Researcher: The target is an Hpt domain-containing protein from Psychrosphaera: MAESNFINTDEIDKIFGRIDRDEKIQTIVDLAKDFVKKRSELLRLKNEMDLDNFKLISHSLKSNCRYIGATALSQCSLTLEKTESFNEDGFDNHWQLFLSTYNNTMNDIKLSLQEL

The starting design is an 89-residue minibinder: MSEKKKQRIMLIAAKFDILPGNGMRKLSLDEIIEIIKKSFPTVTVQDIVDALEIVAGFYEEDLEEEDNPLTREDLKAIRKFIKKFRKLL

The two are predicted to dock like this:
């Protein structure tokens, strides 16, 4: 079994019990779709300078990472959630780390689906 | 509760928790039912209550680990929905 650095599909089994292959695939797909939407919303909210909703979306993304053990993405999302100003020192670094971690997480989701 | 029923309740819980953005804070009770019924047409009010209790448990665990005002608001909204759904039983 290939080891993933950015997700933990054993977490699905821990949370849901042993579900059939089709239900597991659908759960992962639904989560991936949510991650795509939230990344798009975060970019839009950052460009609109809407900090309050940016923090709400970051918070929601952080919470949803639990279902696939996406610990690194969860931590990056928590850091974004704690943003007090888009002009604060370090925000650009936090945003770039989030984007990189998001991409790696989505790649690992794709690889996990190929193994099912 | 059978293993299959537990799995169904957990899938409903995940669907609730994946609601866009701050869904628990903005959606009406009817809107939540409609969203869940799209994926689970035979869902019952008891199923929804059971699923919301599980989500509440996750947020309670999060708060024990680290206090977070957004998580507090999520939990408050979840408990409010649990009360509303229990009245339909």
């Amino acid at each position: 079994m290939a080891e993933s650095n950015f997700i933990n599909t054993d977490e699905i089994d821990k949370i849901f019990g042993r579900i059939d292959r089709d239900e597991k695939i659908q759960t992962i797909v639904d989560l991936a779709k949510d991650f795509v939407k939230k990344r798009s919303e975060l970019l839009r909210l950052k460009n609109e300078m809407d900090l309050d909703n940016f923090k709400l979306i970051s918070h929601s993304l952080k919470s949803n990472c639990r279902y696939i053990g996406a610990t690194a993405l969860s931590q990056c999302s928590l850091t974004l959630e704690k943003t007090e100003s888009f002009n604060e020192d370090g925000f650009d670094n936090h945003w770039q780390l989030f984007l990189s971690t998001y991409n790696n997480t989505m790649n690992d989701i794709k690889l996990s689906l190929q193994e099912l | 509760m059978s293993e299959k029923k537990k799995q169904r309740i957990m899938l409903i819980a995940a669907k609730f928790d994946i609601l866009p953005g701050n869904g628990m804070r903005k959606l009406s009770l009817d809107e939540i039912i409609e969203i869940i019924k799209k994926s689970f047409p035979t869902v019952t009010v008891q199923d929804i209550v059971d699923a919301l209790e599980i989500v509440a448990g996750f947020y309670e665990e999060d708060l024990e680990e680290e206090d977070n005002p957004l998580t507090r608001e999520d939990l408050k909204a979840i408990r409010k929905f649990i009360k509303k759904f229990r009245k339909l039983l």

How does it sit on the target?

Modeller: The structures, and whether each change helps or hurts binding, are computed predictions that no measurement has confirmed. In the binder's first helix, Gln7, Met10, Leu11 and Ala14 cover a largely hydrophobic patch formed by target Ile15, Phe16, Ile19 and Tyr67. Binder Asp17 hydrogen bonds to that tyrosine, and binder Ile18 rests against target Leu31 and Asp34.

From the binder's third helix, Phe58 and Asp62 meet target Arg66. The following loop reaches target Glu81 and Lys82, and the fourth helix brings binder Leu70 and Asp74 up to target His59.

Researcher: The first step is Leu70Lys. The leucine nestles against target Leu56, His59 and Glu81. What happens?

Modeller: Predicted binding is much weaker. The binder cannot be placed on the target with confidence, so there are no new contacts to describe. Lysine might seem a good partner for the glutamate, but burying a charge where leucine fits probably costs too much.

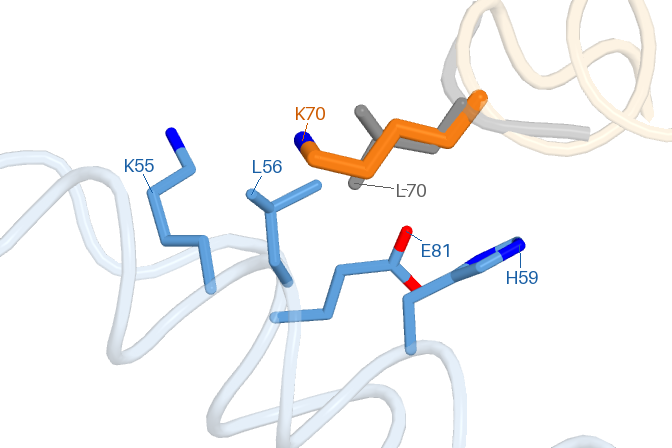
Leu70Lys, with the old side chain in gray, the new one in orange, and target Lys55, Leu56, His59 and Glu81 in blue. Here and below, any dashes link polar atoms that lie close in one sampled model; the text counts only contacts that most of the models share.

Researcher: What about Phe58Ser, where the ring lies against target Arg66 and Tyr67?

Modeller: It ranks far below the starting design. Serine hydrogen bonds to target Arg66 but leaves Tyr67, while binder Lys15 gains a salt bridge to target Asp30. These polar contacts apparently cannot replace the broad surface of an aromatic ring.

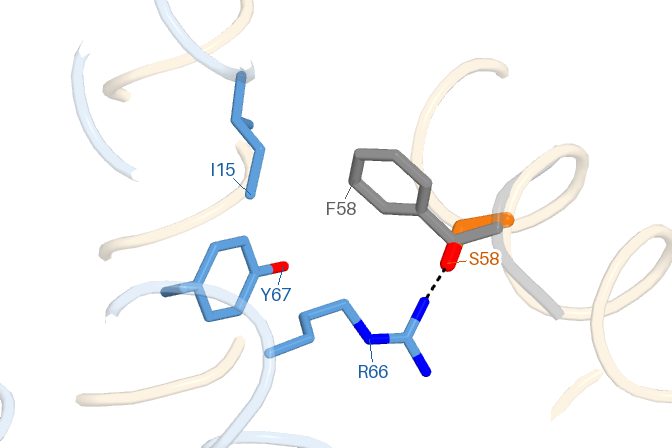
Phe58Ser beside target Ile15, Arg66 and Tyr67.

Researcher: Asp62Tyr and Leu70Val come together. The aspartate forms a salt bridge with target Arg66, and the leucine touches target Leu56, His59 and Glu81.

Modeller: The pair is predicted to bind much worse. Tyrosine leans on target Arg66 and hydrogen bonds to Ser63, but the salt bridge is gone. The shorter valine no longer reaches target Glu81. Either loss could matter, and this step cannot separate them.

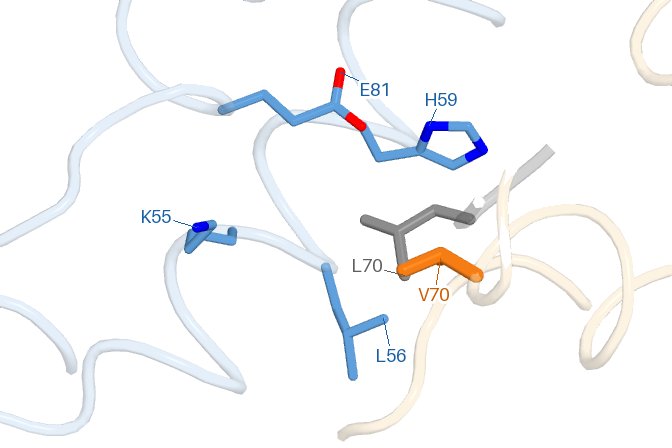
Leu70Val with target Lys55, Leu56, His59 and Glu81.

Researcher: And Asp62Arg alone, at that same salt bridge to target Arg66?

Modeller: That ranks lower. The new arginine touches target Arg66, bringing like charges together, and binder Phe58 loses its contact with that residue. Repulsion in place of attraction is the likely cause.

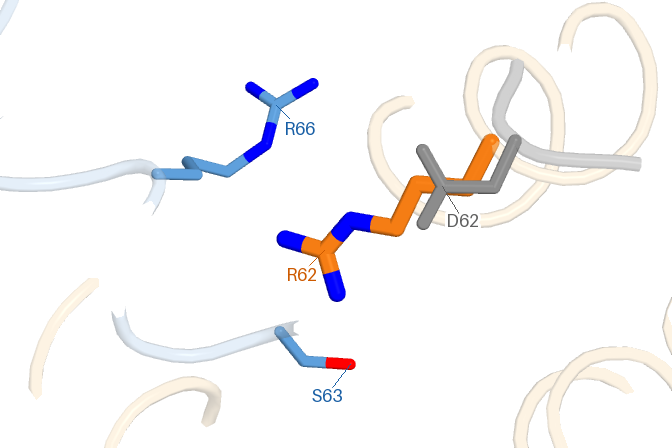
Asp62Arg near target Ser63 and Arg66.

Researcher: In the binder's loop, Asn68 hydrogen bonds to target Glu81. How does Asn68Asp fare?

Modeller: It is a poorer predicted binder. Aspartate gains a hydrogen bond to target His59 and a salt bridge to target Lys62, but its charge sits close to Glu81. An amide can donate a hydrogen bond to that glutamate, whereas a carboxylate repels it, which seems to outweigh the gains.

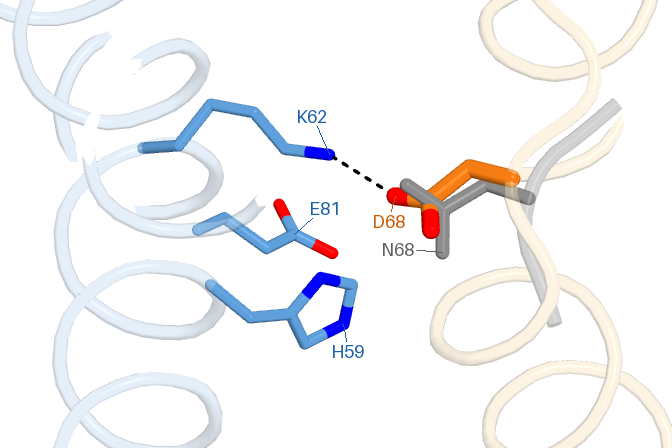
Asn68Asp among target His59, Lys62 and Glu81.

Researcher: The same loop holds Glu66, which forms a salt bridge with target Lys82. What does Glu66Leu do?

Modeller: Predicted binding is weaker. Leucine lies against target Leu78, Glu81 and Lys82, but the charge pairing is lost. This mostly charged spot probably rewards an opposite charge more than added nonpolar contact.

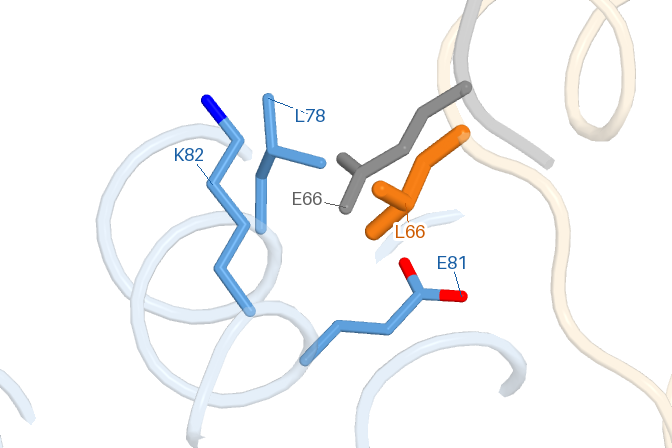
Glu66Leu with target Leu78, Glu81 and Lys82, the old binder overlaid on the new pose.

Researcher: Next are Leu11Tyr and Asp74Ser. The leucine touches target Phe16, and the aspartate hydrogen bonds to target His59.

Modeller: Together they rank far lower, so the starting design remains the best design so far. Tyrosine leaves target Phe16 and hydrogen bonds to Thr27 and the backbone of Glu23. Serine only grazes target His59, and binder Leu70 slips off target Leu56. The damage could come from either site or both.

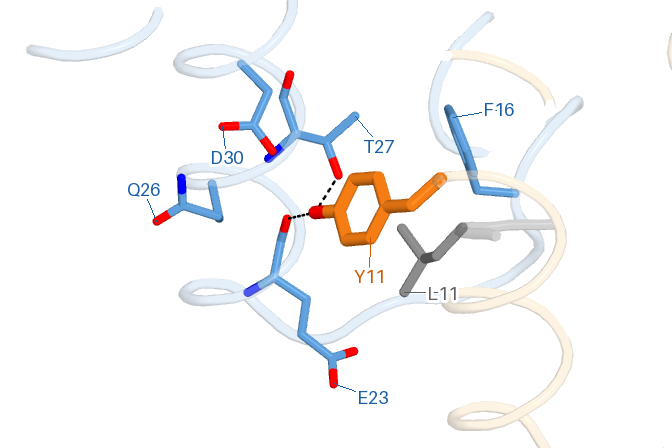
Leu11Tyr with target Phe16, Glu23, Gln26, Thr27 and Asp30.

Researcher: What about Ala14Met, in the first helix? The alanine sits against target Phe16 and Tyr67.

Modeller: This is predicted to bind better and becomes the best design so far. Methionine keeps both aromatic neighbours and extends to target Thr27 and Leu31. Binder Ile18 gives up its contact with that leucine, while binder Asp17 gains a backbone hydrogen bond to target Asn64. The long, flexible side chain probably fills hydrophobic space that alanine leaves empty.

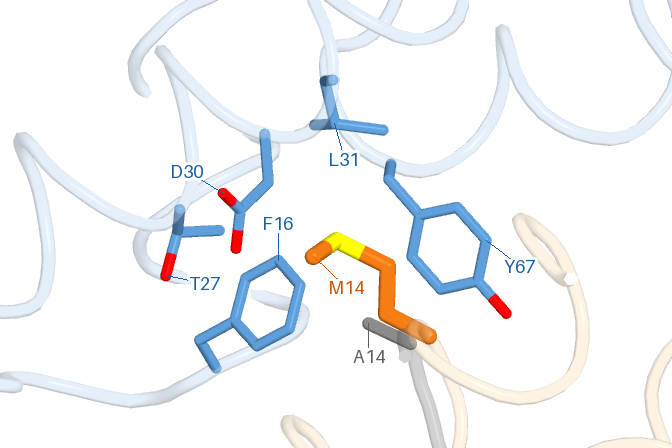
Ala14Met among target Phe16, Thr27, Asp30, Leu31 and Tyr67.

Researcher: With Met14 carried forward, the next step combines Lys5Glu and Leu11Arg. The lysine has no lasting contact with the target, and the leucine now touches target Phe16 and Thr27.

Modeller: Predicted binding is stronger, and both substitutions are kept. Arginine stays against target Phe16, forms a salt bridge with Glu23 and hydrogen bonds to Thr27. Binder Lys4 also pairs with target Glu23, while binder Glu5 finds no steady partner. Arginine's nonpolar stem and charged tip plausibly suit the edge of the hydrophobic patch, though neither substitution is tested alone.

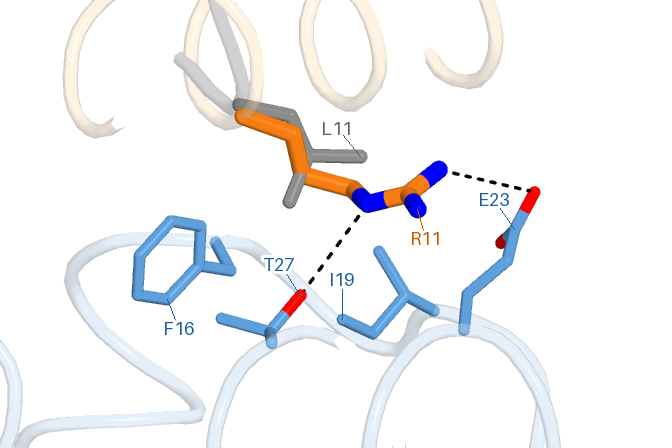
Leu11Arg with target Phe16, Ile19, Glu23 and Thr27.

Researcher: Then come Ala13Phe and Leu70Tyr. The alanine just brushes target Tyr67, and the leucine still meets target Leu56, His59 and Glu81.

Modeller: The result is a much poorer predicted binder. Phenylalanine makes no persistent contact, and tyrosine trades target Leu56 for Lys55. Contacts along the binder's first helix also rearrange. A poor fit for the larger ring at position 70 is plausible, but the phenylalanine may contribute.

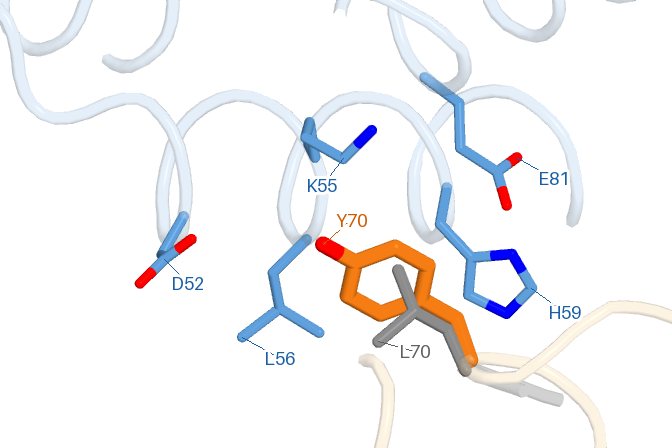
Leu70Tyr beside target Asp52, Lys55, Leu56, His59 and Glu81.

Researcher: How about Glu66Phe, at the loop's salt bridge to target Lys82?

Modeller: It ranks lower than the best design so far. The ring rests on target Glu81 and Lys82 without pairing charges, and binder Lys4 loses its bridge to target Glu23. As with leucine here, nonpolar contact seems an inadequate replacement for the acid.

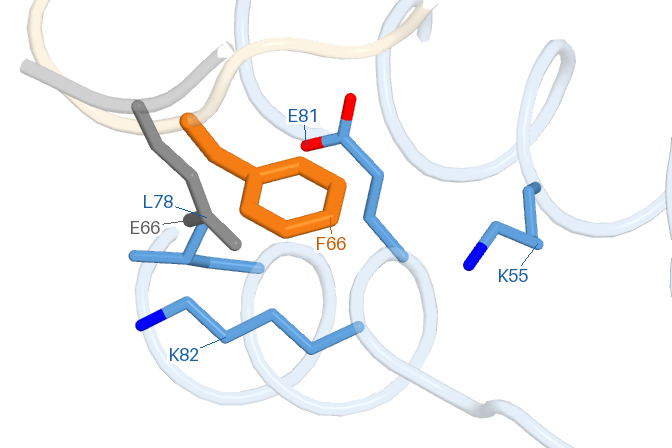
Glu66Phe with target Lys55, Leu78, Glu81 and Lys82, the old binder overlaid on the new pose.

Researcher: Binder Met14 touches target Phe16, Thr27, Leu31 and Tyr67. What follows from Met14Pro?

Modeller: Predicted binding becomes far weaker. Proline keeps only the aromatic neighbours, and binder Arg11 loses its contact with target Phe16 and its hydrogen bond to Thr27. Besides being short, proline lacks the backbone hydrogen that a helix uses for bonding, so it may distort this stretch.

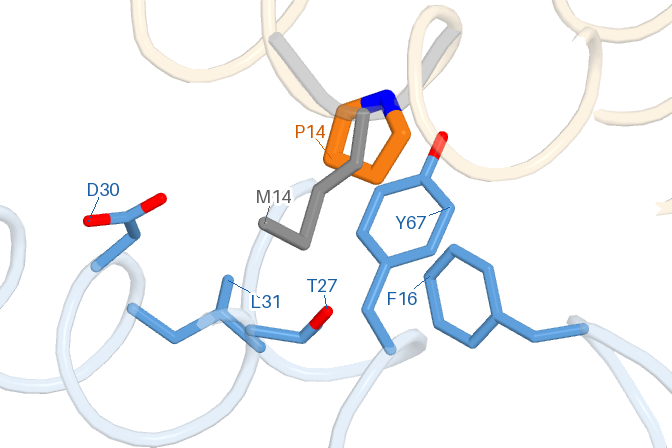
Met14Pro among target Phe16, Thr27, Asp30, Leu31 and Tyr67.

Researcher: Arg25Lys lies in the loop after the first helix, where the arginine only skims target Leu56.

Modeller: The ranking is essentially unchanged, and arginine stays. Lysine makes no steady contact with the target. Keeping the charge at such a marginal position presumably disturbs little.

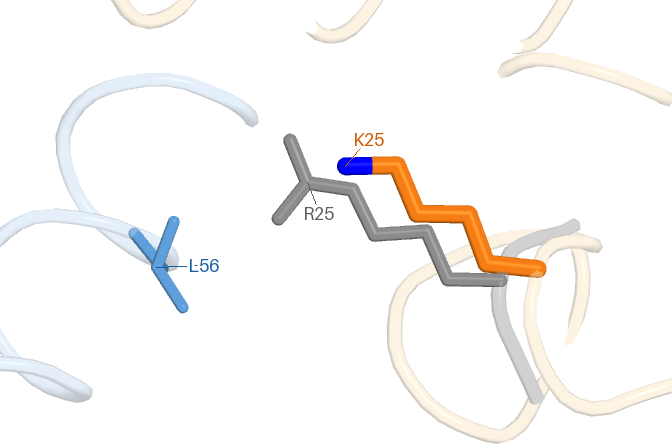
Arg25Lys near target Leu56.

Researcher: Its neighbour, binder Lys26, has no regular partner on the target. What does Lys26Glu do?

Modeller: It ranks higher and joins the best design so far. Glutamate has no regular partner either. Binder Arg25 settles against target Leu56, and binder Arg11 loses its hydrogen bond to target Thr27. These contacts do not clearly explain the gain, although a shift in the loop or a longer-range charge effect is possible.

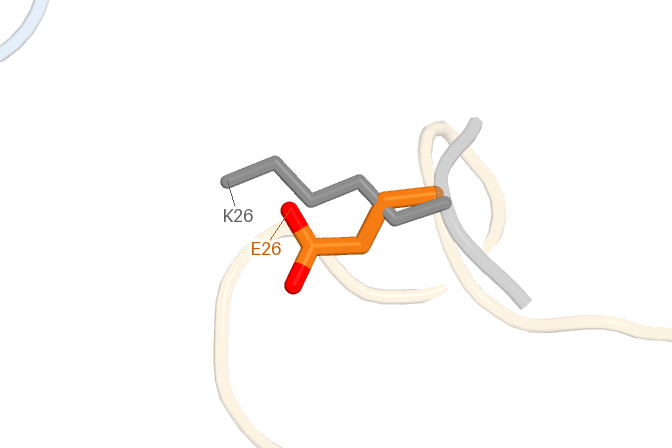
Lys26Glu, with no target residue close enough to be drawn.

Researcher: What about Arg11Lys? The arginine now lies along target Phe16, Ile19 and Glu23, forming a salt bridge with the glutamate.

Modeller: Predicted binding is about the same, so arginine is retained. Lysine preserves the contact with target Phe16 and the bridge to Glu23, though binder Lys15 loses its bridge to target Asp30. This suggests that either long, positive side chain can serve here.

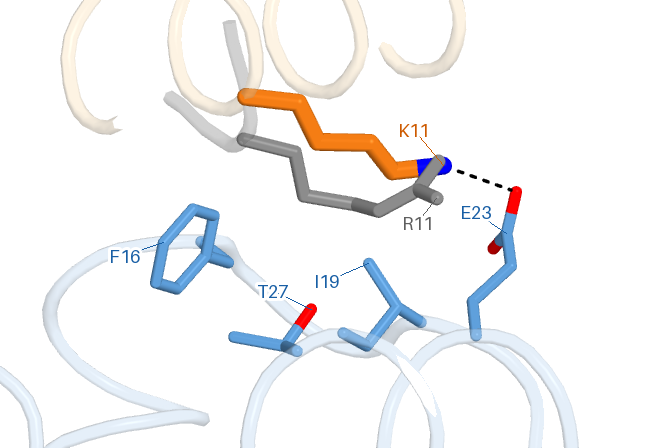
Arg11Lys with target Phe16, Ile19, Glu23 and Thr27.

Researcher: Ala13Gly and Met14Gln arrive together. The alanine hardly reaches target Tyr67, while the methionine spans target Phe16, Thr27, Leu31 and Tyr67.

Modeller: That design is predicted to bind far worse. Glycine remains marginal, glutamine loses target Thr27 and Leu31, and binder Met10 and Arg11 shed contacts too. A polar amide may suit this site poorly, and glycine may loosen the helix, but their effects cannot be told apart.

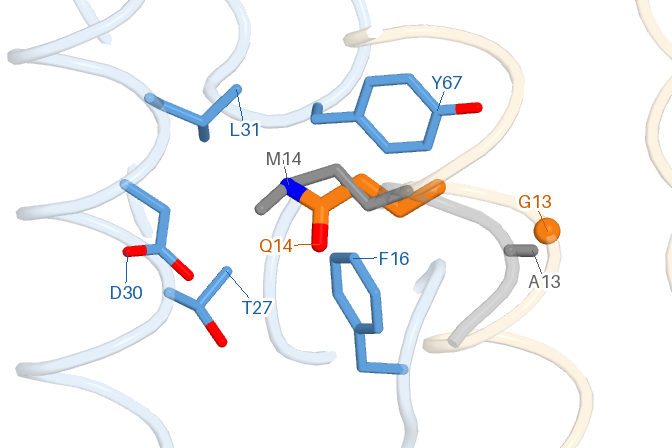
Met14Gln and Ala13Gly with target Phe16, Thr27, Asp30, Leu31 and Tyr67.

Researcher: And Asp17Pro? The aspartate rests against target Tyr67 and hydrogen bonds to it, with a backbone hydrogen bond to target Asn64 as well.

Modeller: It ranks much lower. Proline makes only glancing contact with target Lys38, Ser60, Asn64 and Tyr67, and the hydrogen bonds vanish. Binder Met10 also loses target Tyr67. Both the missing polar bonds and strain in the helix are likely contributors.

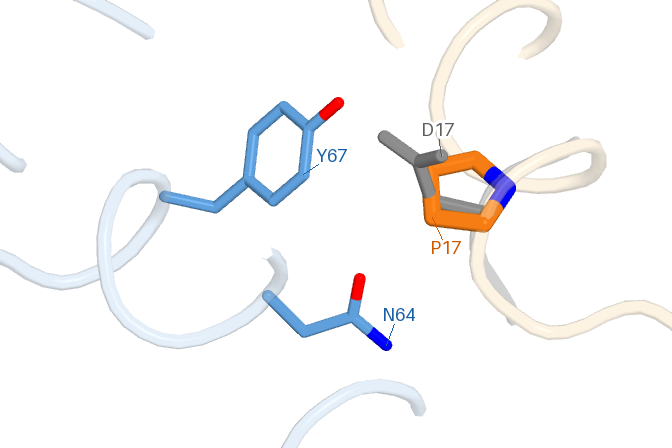
Asp17Pro beside target Asn64 and Tyr67.

Researcher: Glu3Leu is near the start of the first helix, where the glutamate has no sustained contact with the target.

Modeller: It is predicted to bind about as well, and is not kept. Leucine does not engage the target either, which probably explains why the change in chemistry matters so little.

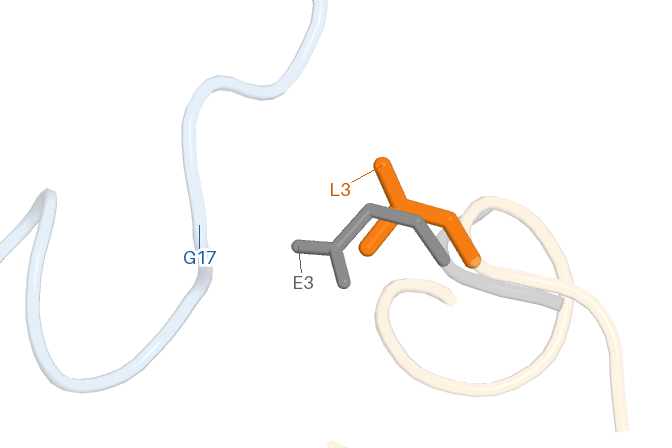
Glu3Leu near target Gly17.

Researcher: Which design comes out best overall?

Modeller: The one carrying Lys5Glu, Leu11Arg, Ala14Met and Lys26Glu. Its predicted binding is much stronger than the starting design's, and its interface is modelled with confidence. Its sequence is: MSEKEKQRIMRIAMKFDILPGNGMRELSLDEIIEIIKKSFPTVTVQDIVDALEIVAGFYEEDLEEEDNPLTREDLKAIRKFIKKFRKLL

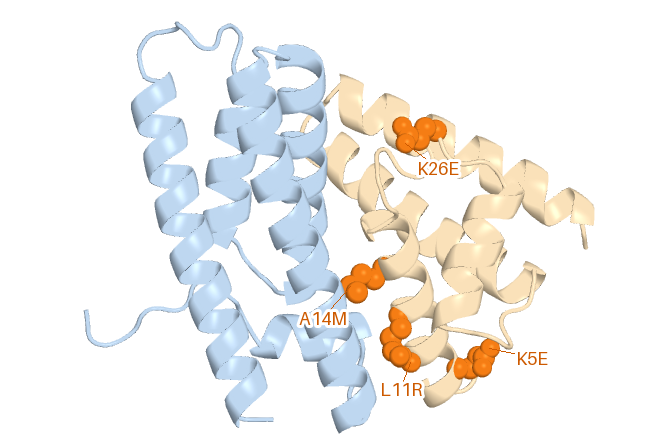
The whole final complex, with the target in pale blue, the binder in pale orange, and the side chains that differ from the start as orange spheres.

Researcher: So what does this target want from a binder?

Modeller: The predictions favor a first helix that covers the patch around target Phe16 and Tyr67. Binder position 14 does best with a long hydrophobic side chain, methionine, reaching target Thr27 and Leu31. Position 11 suits arginine or lysine, which can touch target Phe16 while pairing with Glu23. At position 17 they favor keeping aspartate and its bond to target Tyr67, although proline is the only alternative tried.

Across the rest of the interface, they favor binder Phe58 against target Arg66 and Tyr67, acids at binder positions 62 and 66 facing target Arg66 and Lys82, and a neutral amide at 68 beside target Glu81. They also favor keeping binder Leu70 and Asp74 against target His59, though of the substitutions there only Leu70Lys is tested alone. Glutamate at binder position 26 is preferred to lysine, for reasons that remain unclear.

The predictions argue against proline in the contacting part of the first helix, lysine at 70, a small polar residue at 58, like charges facing each other, and trading salt bridges for nonpolar bulk. New contacts appear to help most when they extend the interface while preserving the charge pairs and hydrophobic fit already there.